Side-chain replacements in a nanobody against a Frankiales thioredoxin-like domain

The nanobody covered a largely hydrophobic surface formed by a stretch of β-strand, its neighbouring loops and a helix. The target was a thioredoxin-like fold domain-containing protein from a Frankiales bacterium. All structures and outcomes were computed, with the modelled interface as the basis for comparison, and none was measured.

Target sequence: MPDRSGSGQRLTVLVSGDCPGCGTARSVAADVARALPAVEVEVVDVDLHGVPSGLAFVGTPTYVLDDRVVSLGNPRAEDLVTLIDGARR

Starting nanobody: QVQLQESGGGLVQAGDSLRLSCAASGRTSSIKVMGWFRQAPGKEREFVAGIFLGYDYTHYADFVKGRFTISRDNVKNTVYLQMNSLKPEDTAVYYCAAAGAPLLVDDEGFYAYWGQGTQVTVSS

Co-folded model of the target and the binder:
């Protein structure tokens, strides 16, 4: 069963080497990690590590909260923080 | 500026189907996500379904349970909500919503543009 208790959330940011916007995605990931220290933030380079199992991958950058794609492309970091913080309620 | 216009609502009987449409006009290149919300009398507005424009990735509220399908017409900037196996509890005003941010979320606060709504009434 997925465990969605409070501060146990995970944000996965999928990036690749030939990816317009992936530099920004790494910055957004860093901003989220700083704003929400309880959230596990991971940047995954799909060229090096492959697409995580169970995802219907459509490109990079892609943002996955737990197991759900929440953004295709770069959101503003503050909007993503608000979304993640709201999902804990 | 983006304008959204819903159509396709009406009065139907339980078990019937309806197809709602939402046409976007104006600065449509600025929107990334479209979705449907609904509001029943005396209740808060709630998310129904959403879709990323440019991709066919979708998200549905749990109550949908496969009965509704969101889709889009890539050329016309139009999204559809196919509603099957309708129940009296689906009676509501259905609103089309759109967002410029590439976030597909069930929180109405992330949607900047809204239609006027279309009434769906499901009688028993």
């Amino acid at each position: 069963m997925p465990d969605r208790s409070g501060s146990g959330q995970r944000l996965t940011v999928l990036v690749s080497g030939d990816c317009p916007g992936c530099g920004t995605a790494r910055s957004v990931a860093a901003d989220v990690a700083r704003a929400l220290p309880a959230v596990e933030v991971e940047v995954v380079d799909v060229d090096l590590h492959g697409v995580p199992s169970g995802l219907a991958f459509v490109g990079t950058p892609t943002y996955v909260l737990d197991d759900r794609v929440v953004s295709l492309g770069n959101p503003r970091a503050e909007d993503l923080v608000t979304l993640i913080d709201g999902a804990r309620r | 500026q983006v304008q959204l216009q819903e159509s396709g609502g009406g009065l139907v009987q339980a078990g019937d189907s309806l197809r709602l449409s939402c046409a976007a006009s104006g600065r449509t290149s600025s929107i990334k996500v479209m979705g449907w919300f609904r509001q029943a009398p005396g209740k808060e507005r709630e998310f129904v379904a959403g879709i990323f424009l440019g991709y066919d990735y979708t998200h549905y509220a749990d109550f949908v349970k496969g009965r509704f399908t969101i889709s889009r017409d890539n050329v016309k900037n139009t999204v559809y909500l196919q509603m099957n196996s309708l129940k009296p509890e689906d009676t509501a005003v259905y609103y089309c919503a759109a967002a410029g941010a590439p976030l597909l979320v069930d929180d109405e606060g992330f949607y900047a543009y809204w239609g006027q709504g279309t009434q769906v009434t499901v009688s028993s």

Numbering is sequential along each chain and follows no antibody scheme. Initially, CDR2 lay against the target's strand and a loop, while CDR3 made backbone hydrogen bonds to the strand and reached the helix. Each variant was compared with its parent, the best design up to that point.

1. F52M replaced a CDR2 ring that rested on target Val69, Ser71 and Leu72. Predicted affinity fell, and Phe52 was kept. The variant could not be placed reliably, perhaps because flexible methionine covered the strand less well than a flat ring.

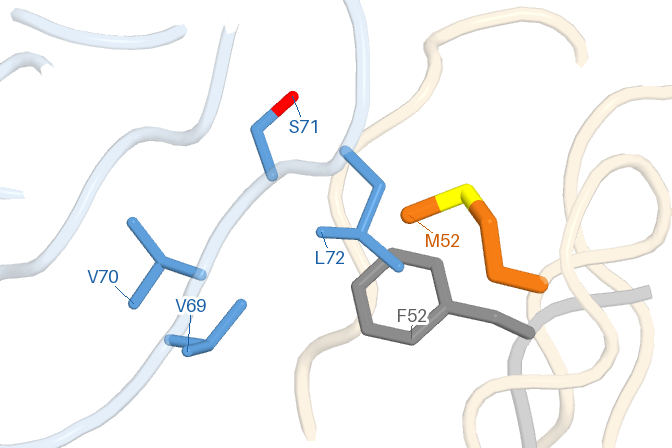
F52M beside target Val69, Val70, Ser71 and Leu72, with the old side chain gray, the new one orange and target residues blue. Here and below, any dashes link polar atoms that lie close in one sampled model; the text follows the consensus of the predictions, so the two can differ.

2. V105Y replaced a CDR3 valine that touched target Leu83. Predicted affinity rose, and the variant became the parent. Tyr105 contacted target Thr82 and Leu83 and hydrogen-bonded to the Thr82 backbone, while binder Phe52 gained target Val70. The larger side chain probably covered more of the helix.

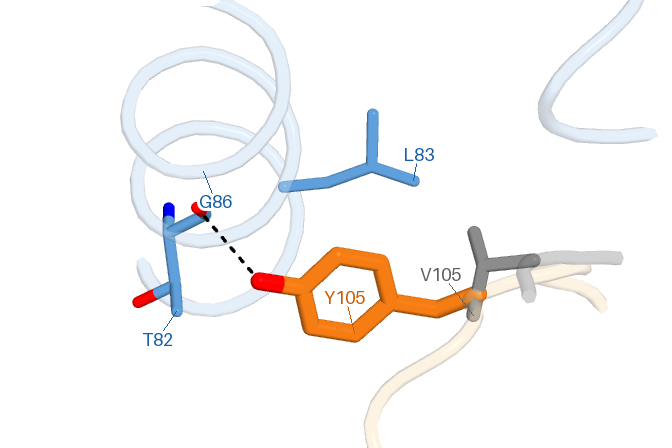
V105Y with target Thr82, Leu83 and Gly86.

3. L103I changed a CDR3 leucine that, in this parent, met target Pro75, Asp79, Leu80 and Leu83. A large rise in predicted affinity followed, and Ile103 was carried forward. It touched only Pro75 and Asp79, but binder His59 gained a hydrogen bond to target Arg68, and Tyr105 reached Arg68 and Val70. CDR2 lost contacts with target Ala56, Val69 and Val70. The β-branched residue may have seated CDR3 more favorably along the strand.

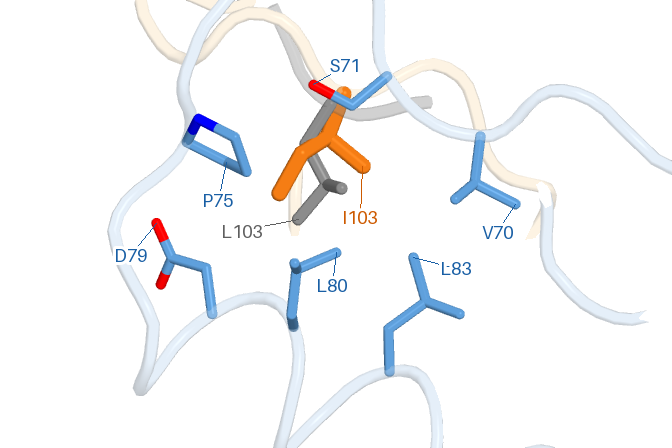
L103I among target Val70, Ser71, Pro75, Asp79, Leu80 and Leu83.

4. D106Y replaced the CDR3 aspartate that formed a salt bridge with target Arg68. Predicted affinity dropped sharply, and Asp106 stayed. No dependable binding mode emerged, plausibly because neutral tyrosine could not supply the charge pairing.

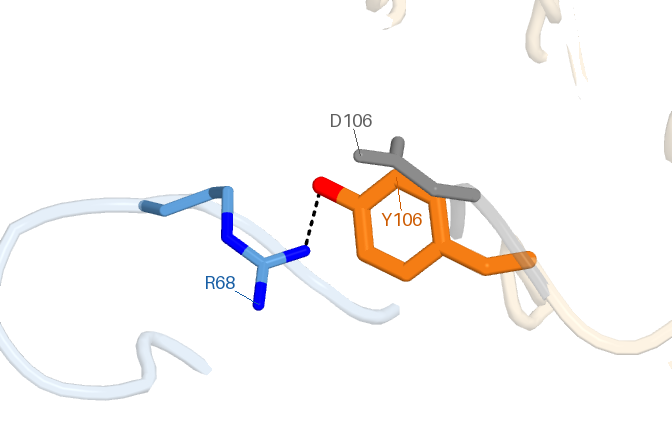
D106Y next to target Arg68.

5. Y105K put lysine in place of the ring lying against target Arg68, Val70 and Leu83. The parent was retained after a steep fall in predicted affinity. The complex was modelled without confidence; lysine presumably covered the hydrophobic patch poorly and brought positive charge near Arg68.

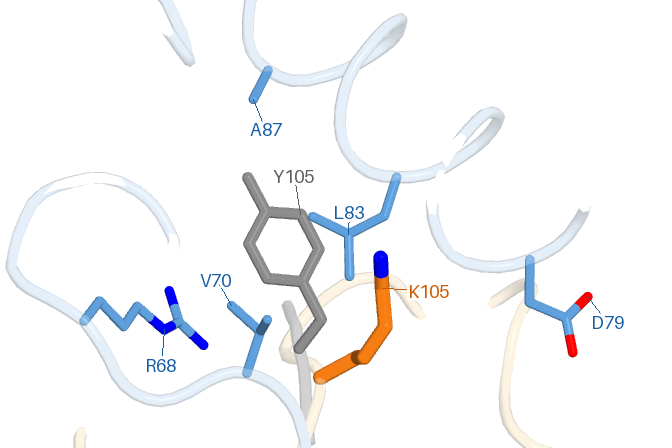
Y105K laid onto the parent's pose, with target Arg68, Val70, Asp79, Leu83 and Ala87.

6. F110Q exchanged a CDR3 ring that contacted target Asp79, Thr82 and Leu83. Predicted affinity fell, so Phe110 remained. Gln110 only grazed Leu83, and the nanobody shifted, rearranging its CDR2 contacts and losing the His59 hydrogen bond to target Arg68. The ring had probably steadied the binder against the helix.

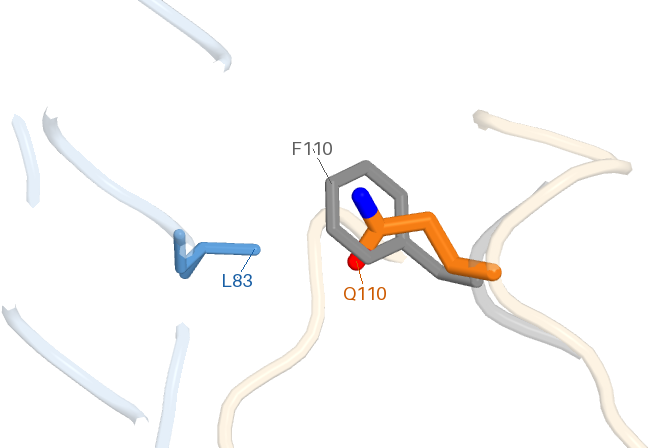
F110Q near target Leu83, with the parent laid onto the variant's pose.

7. P102F and F110Y were made together. Pro102 had touched target Asn74 and Pro75 and hydrogen-bonded through its backbone to Ser71 and Leu72; Phe110 had lain on the helix. Predicted affinity fell heavily, and neither replacement was kept. The variant's placement was uncertain, and the two effects could not be separated here.

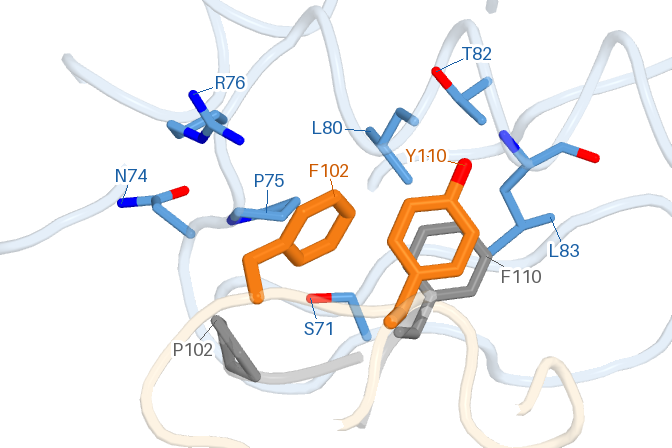
P102F and F110Y laid onto the parent's pose, with target residues including Ser71, Pro75, Thr82 and Leu83.

8. P102L altered only the proline that bridged the target's strand and its Asn74–Pro75 loop. The fall in predicted affinity was large, leaving the parent unchanged. No reliable complex was obtained. Proline's ring may have held the CDR3 backbone in position for its hydrogen bonds.

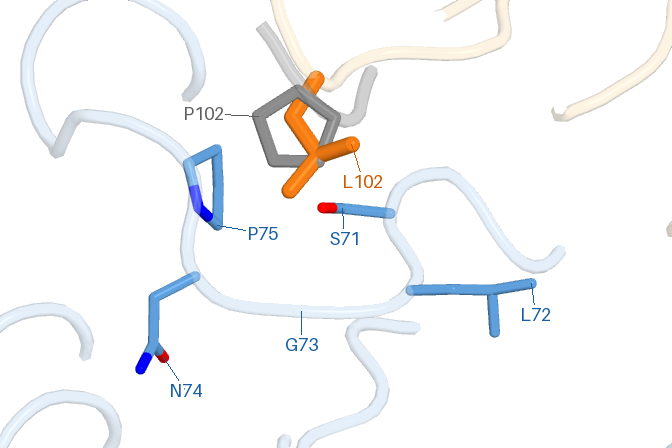
P102L beside target Ser71, Leu72, Gly73, Asn74 and Pro75.

9. D106G removed the side chain paired with target Arg68. Predicted affinity declined steeply, and the variant was dropped. Gly106 made no consistent contact with the target. With both a bulky and a minimal replacement faring badly, the lost carboxylate was the likeliest shared cause.

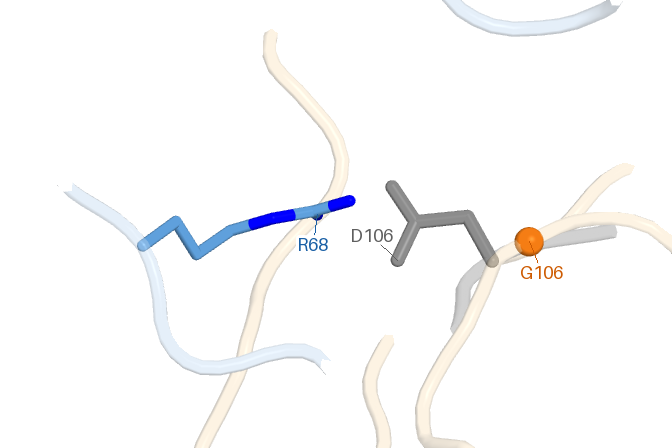
D106G next to target Arg68.

10. P102F, this time alone, replaced the proline adjoining target Ser71, Leu72, Asn74 and Pro75. Predicted affinity was far below the parent's, and Pro102 stayed. The binding mode was unresolved, as with leucine, again suggesting a need for a compact, rigid residue. This replacement could have accounted for variant 7, leaving the effect of F110Y unknown.

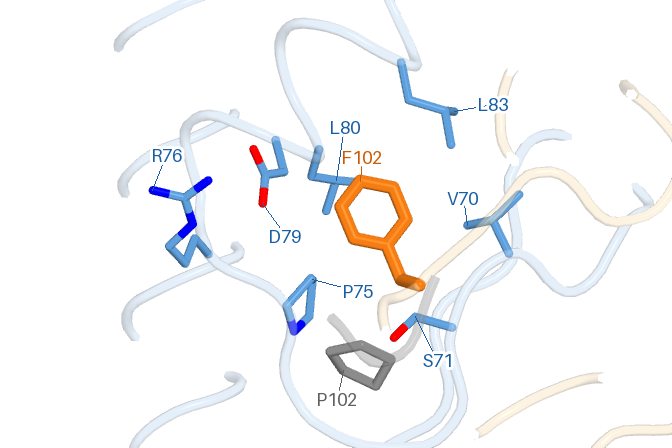
P102F with target residues including Ser71, Pro75, Asp79 and Leu83.

11. Y57L replaced a CDR2 tyrosine that touched target Val58, Val69 and Leu72. Predicted affinity fell substantially, and Tyr57 was retained. Leucine met the same residues, but binder Asp106 lost its salt bridge and Tyr105 left target Arg68 and Val70. New contacts, from Phe52 to target Val69 and from Tyr105 to the Leu83 backbone, did not compensate. The ring may have helped orient the whole nanobody.

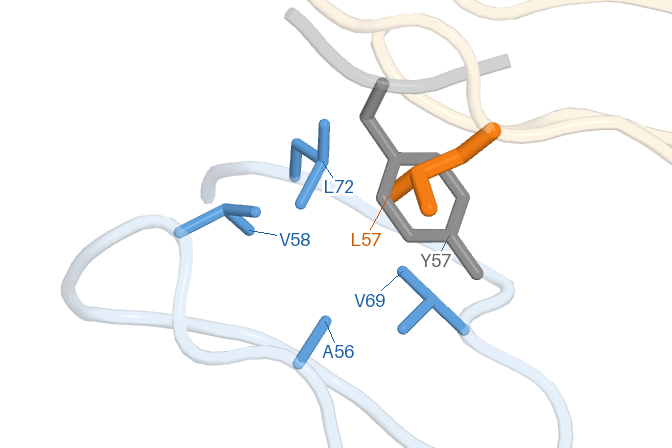
Y57L against target Ala56, Val58, Val69 and Leu72.

12. Y57R and F110W changed the rings resting on target Val58, Val69 and Leu72 and on Asp79, Thr82 and Leu83, respectively. The pair lowered predicted affinity greatly and was discarded. The nanobody found no well-supported position. Charge on a hydrophobic patch or extra bulk at the helix could have been responsible.

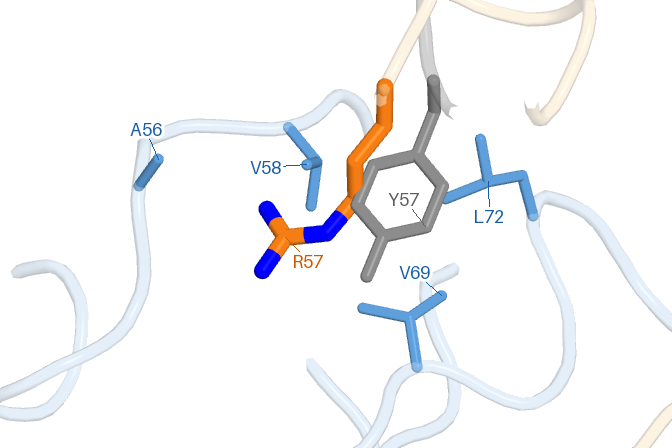
Y57R, one of the two replacements, with target Ala56, Val58, Val69 and Leu72.

13. Y55F removed the hydroxyl from a CDR2 ring touching target Val58 and Leu72. Predicted affinity dropped a long way, so the parent stood. Phe55 touched the same two residues, and the contacts did not explain the loss.

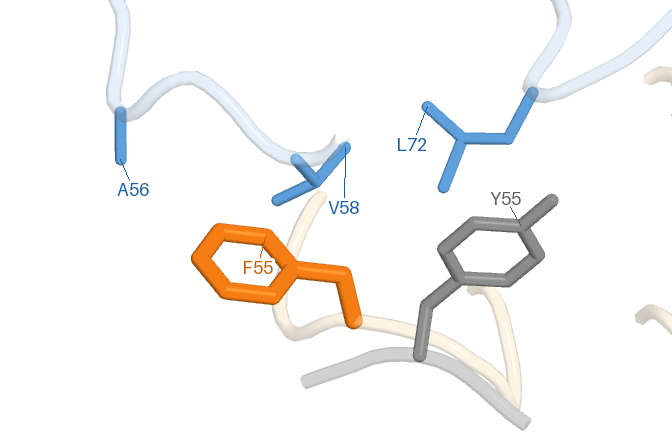
Y55F near target Ala56, Val58 and Leu72.

14. F52L and Y57R replaced two CDR2 rings, the first contacting target Ser71 and Leu72, the second Val58, Val69 and Leu72. Neither was adopted, as predicted affinity fell sharply. The modelled placement was unreliable. Reduced aromatic coverage was a plausible cause, although neither replacement was tested alone.

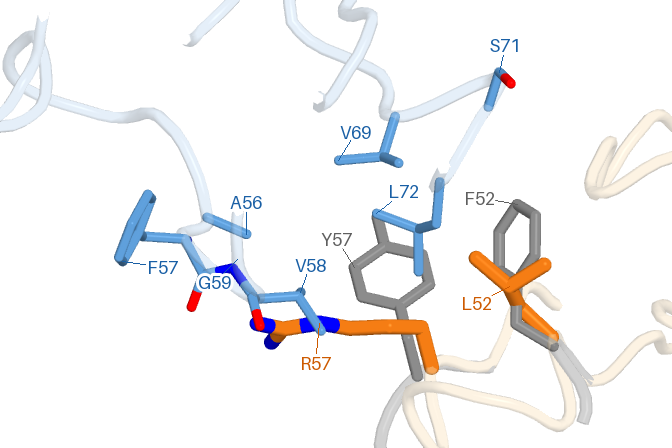
F52L and Y57R laid onto the parent's pose, with target residues including Val58, Val69, Ser71 and Leu72.

15. F52W and Y55Q changed the residues touching target Ser71 and Leu72, and Val58 and Leu72, respectively. Predicted affinity rose, and both entered the parent. Trp52 spanned target Val69 through Leu72, Gln55 kept only Leu72, and binder Pro102 gained target Gly73. Broader coverage by the indole may have helped, but the gain belonged to the pair.

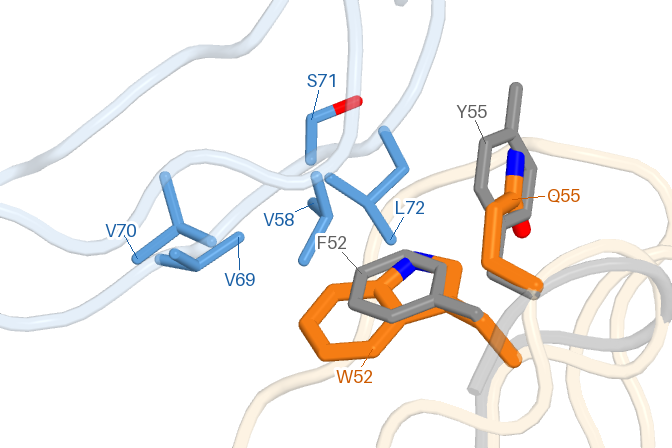
F52W and Y55Q with target Val58, Val69, Val70, Ser71 and Leu72.

16. W52D substituted aspartate for the indole spanning target Val69 through Leu72. A large fall in predicted affinity left Trp52 in place. No trustworthy pose was found, consistent with a short, charged side chain suiting this mostly nonpolar strand poorly.

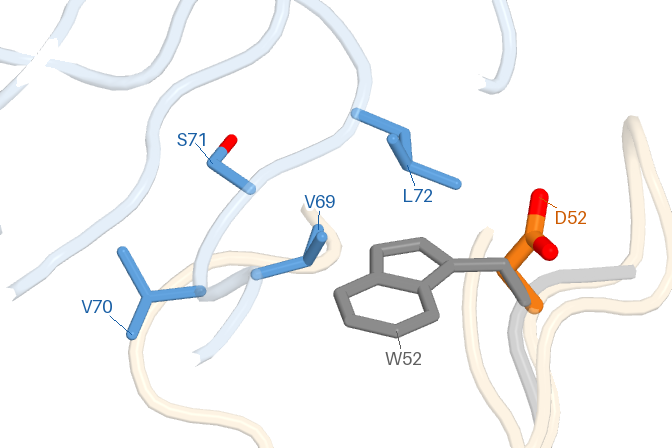
W52D laid onto the parent's pose, with target Val69, Val70, Ser71 and Leu72.

17. W52V and Y57I replaced that indole and the tyrosine contacting target Ala56, Val58, Val69 and Leu72. Predicted affinity fell markedly, and the parent was kept. The complex remained ill-defined. The smaller side chains were hydrophobic but may have lacked the reach of the rings; their separate effects were unknown.

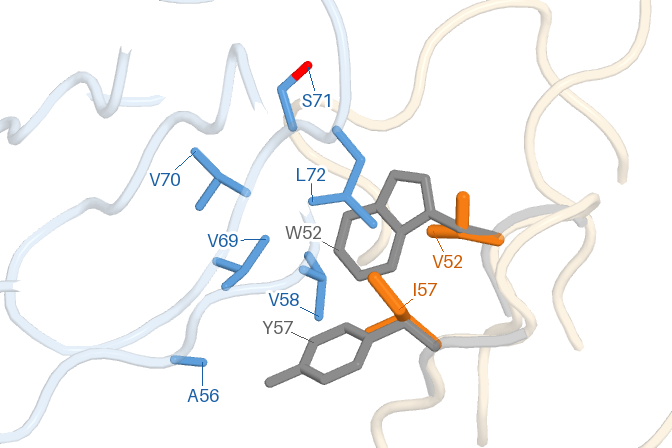
W52V and Y57I laid onto the parent's pose, with target residues including Ala56, Val58, Val69 and Leu72.

Variant 15 was the best design overall, carrying F52W, Y55Q, L103I and V105Y. Its interface was modelled with confidence, and its predicted affinity was far above that of the starting nanobody.

Final nanobody: QVQLQESGGGLVQAGDSLRLSCAASGRTSSIKVMGWFRQAPGKEREFVAGIWLGQDYTHYADFVKGRFTISRDNVKNTVYLQMNSLKPEDTAVYYCAAAGAPILYDDEGFYAYWGQGTQVTVSS

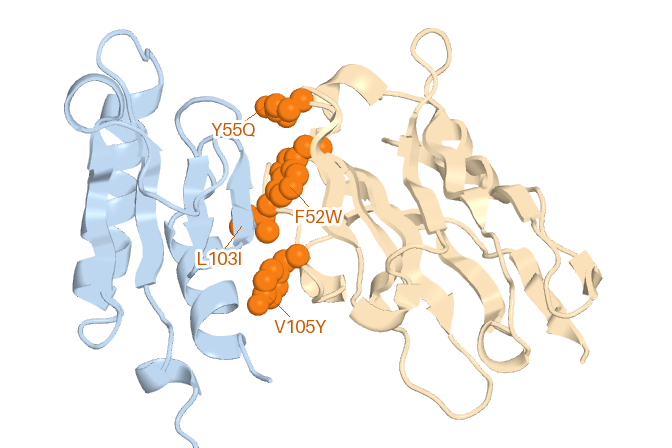
The final complex, with the target pale blue, the binder pale orange and side chains that differ from the start as orange spheres.

The predictions favored aromatic rings at binder positions 52 and 57, covering target Val69 through Leu72 and the Ala56–Val58 loop. Trp52 was supported only together with Gln55, and phenylalanine at 55 fared poorly. In CDR3 they favored Pro102 and Ile103 beside target Pro75, with Pro102 and Leu104 making backbone hydrogen bonds to the strand, and the rings of Tyr105 and Phe110 against target Leu83. Target Arg68 was best met by acidic Asp106, alongside a hydrogen bond from His59; neither His59 nor Leu104 was varied. The predictions argued against replacing Pro102 with larger residues, removing the charge at 106, or exchanging the rings at 52, 57, 105 and 110 for aliphatic, polar or charged side chains.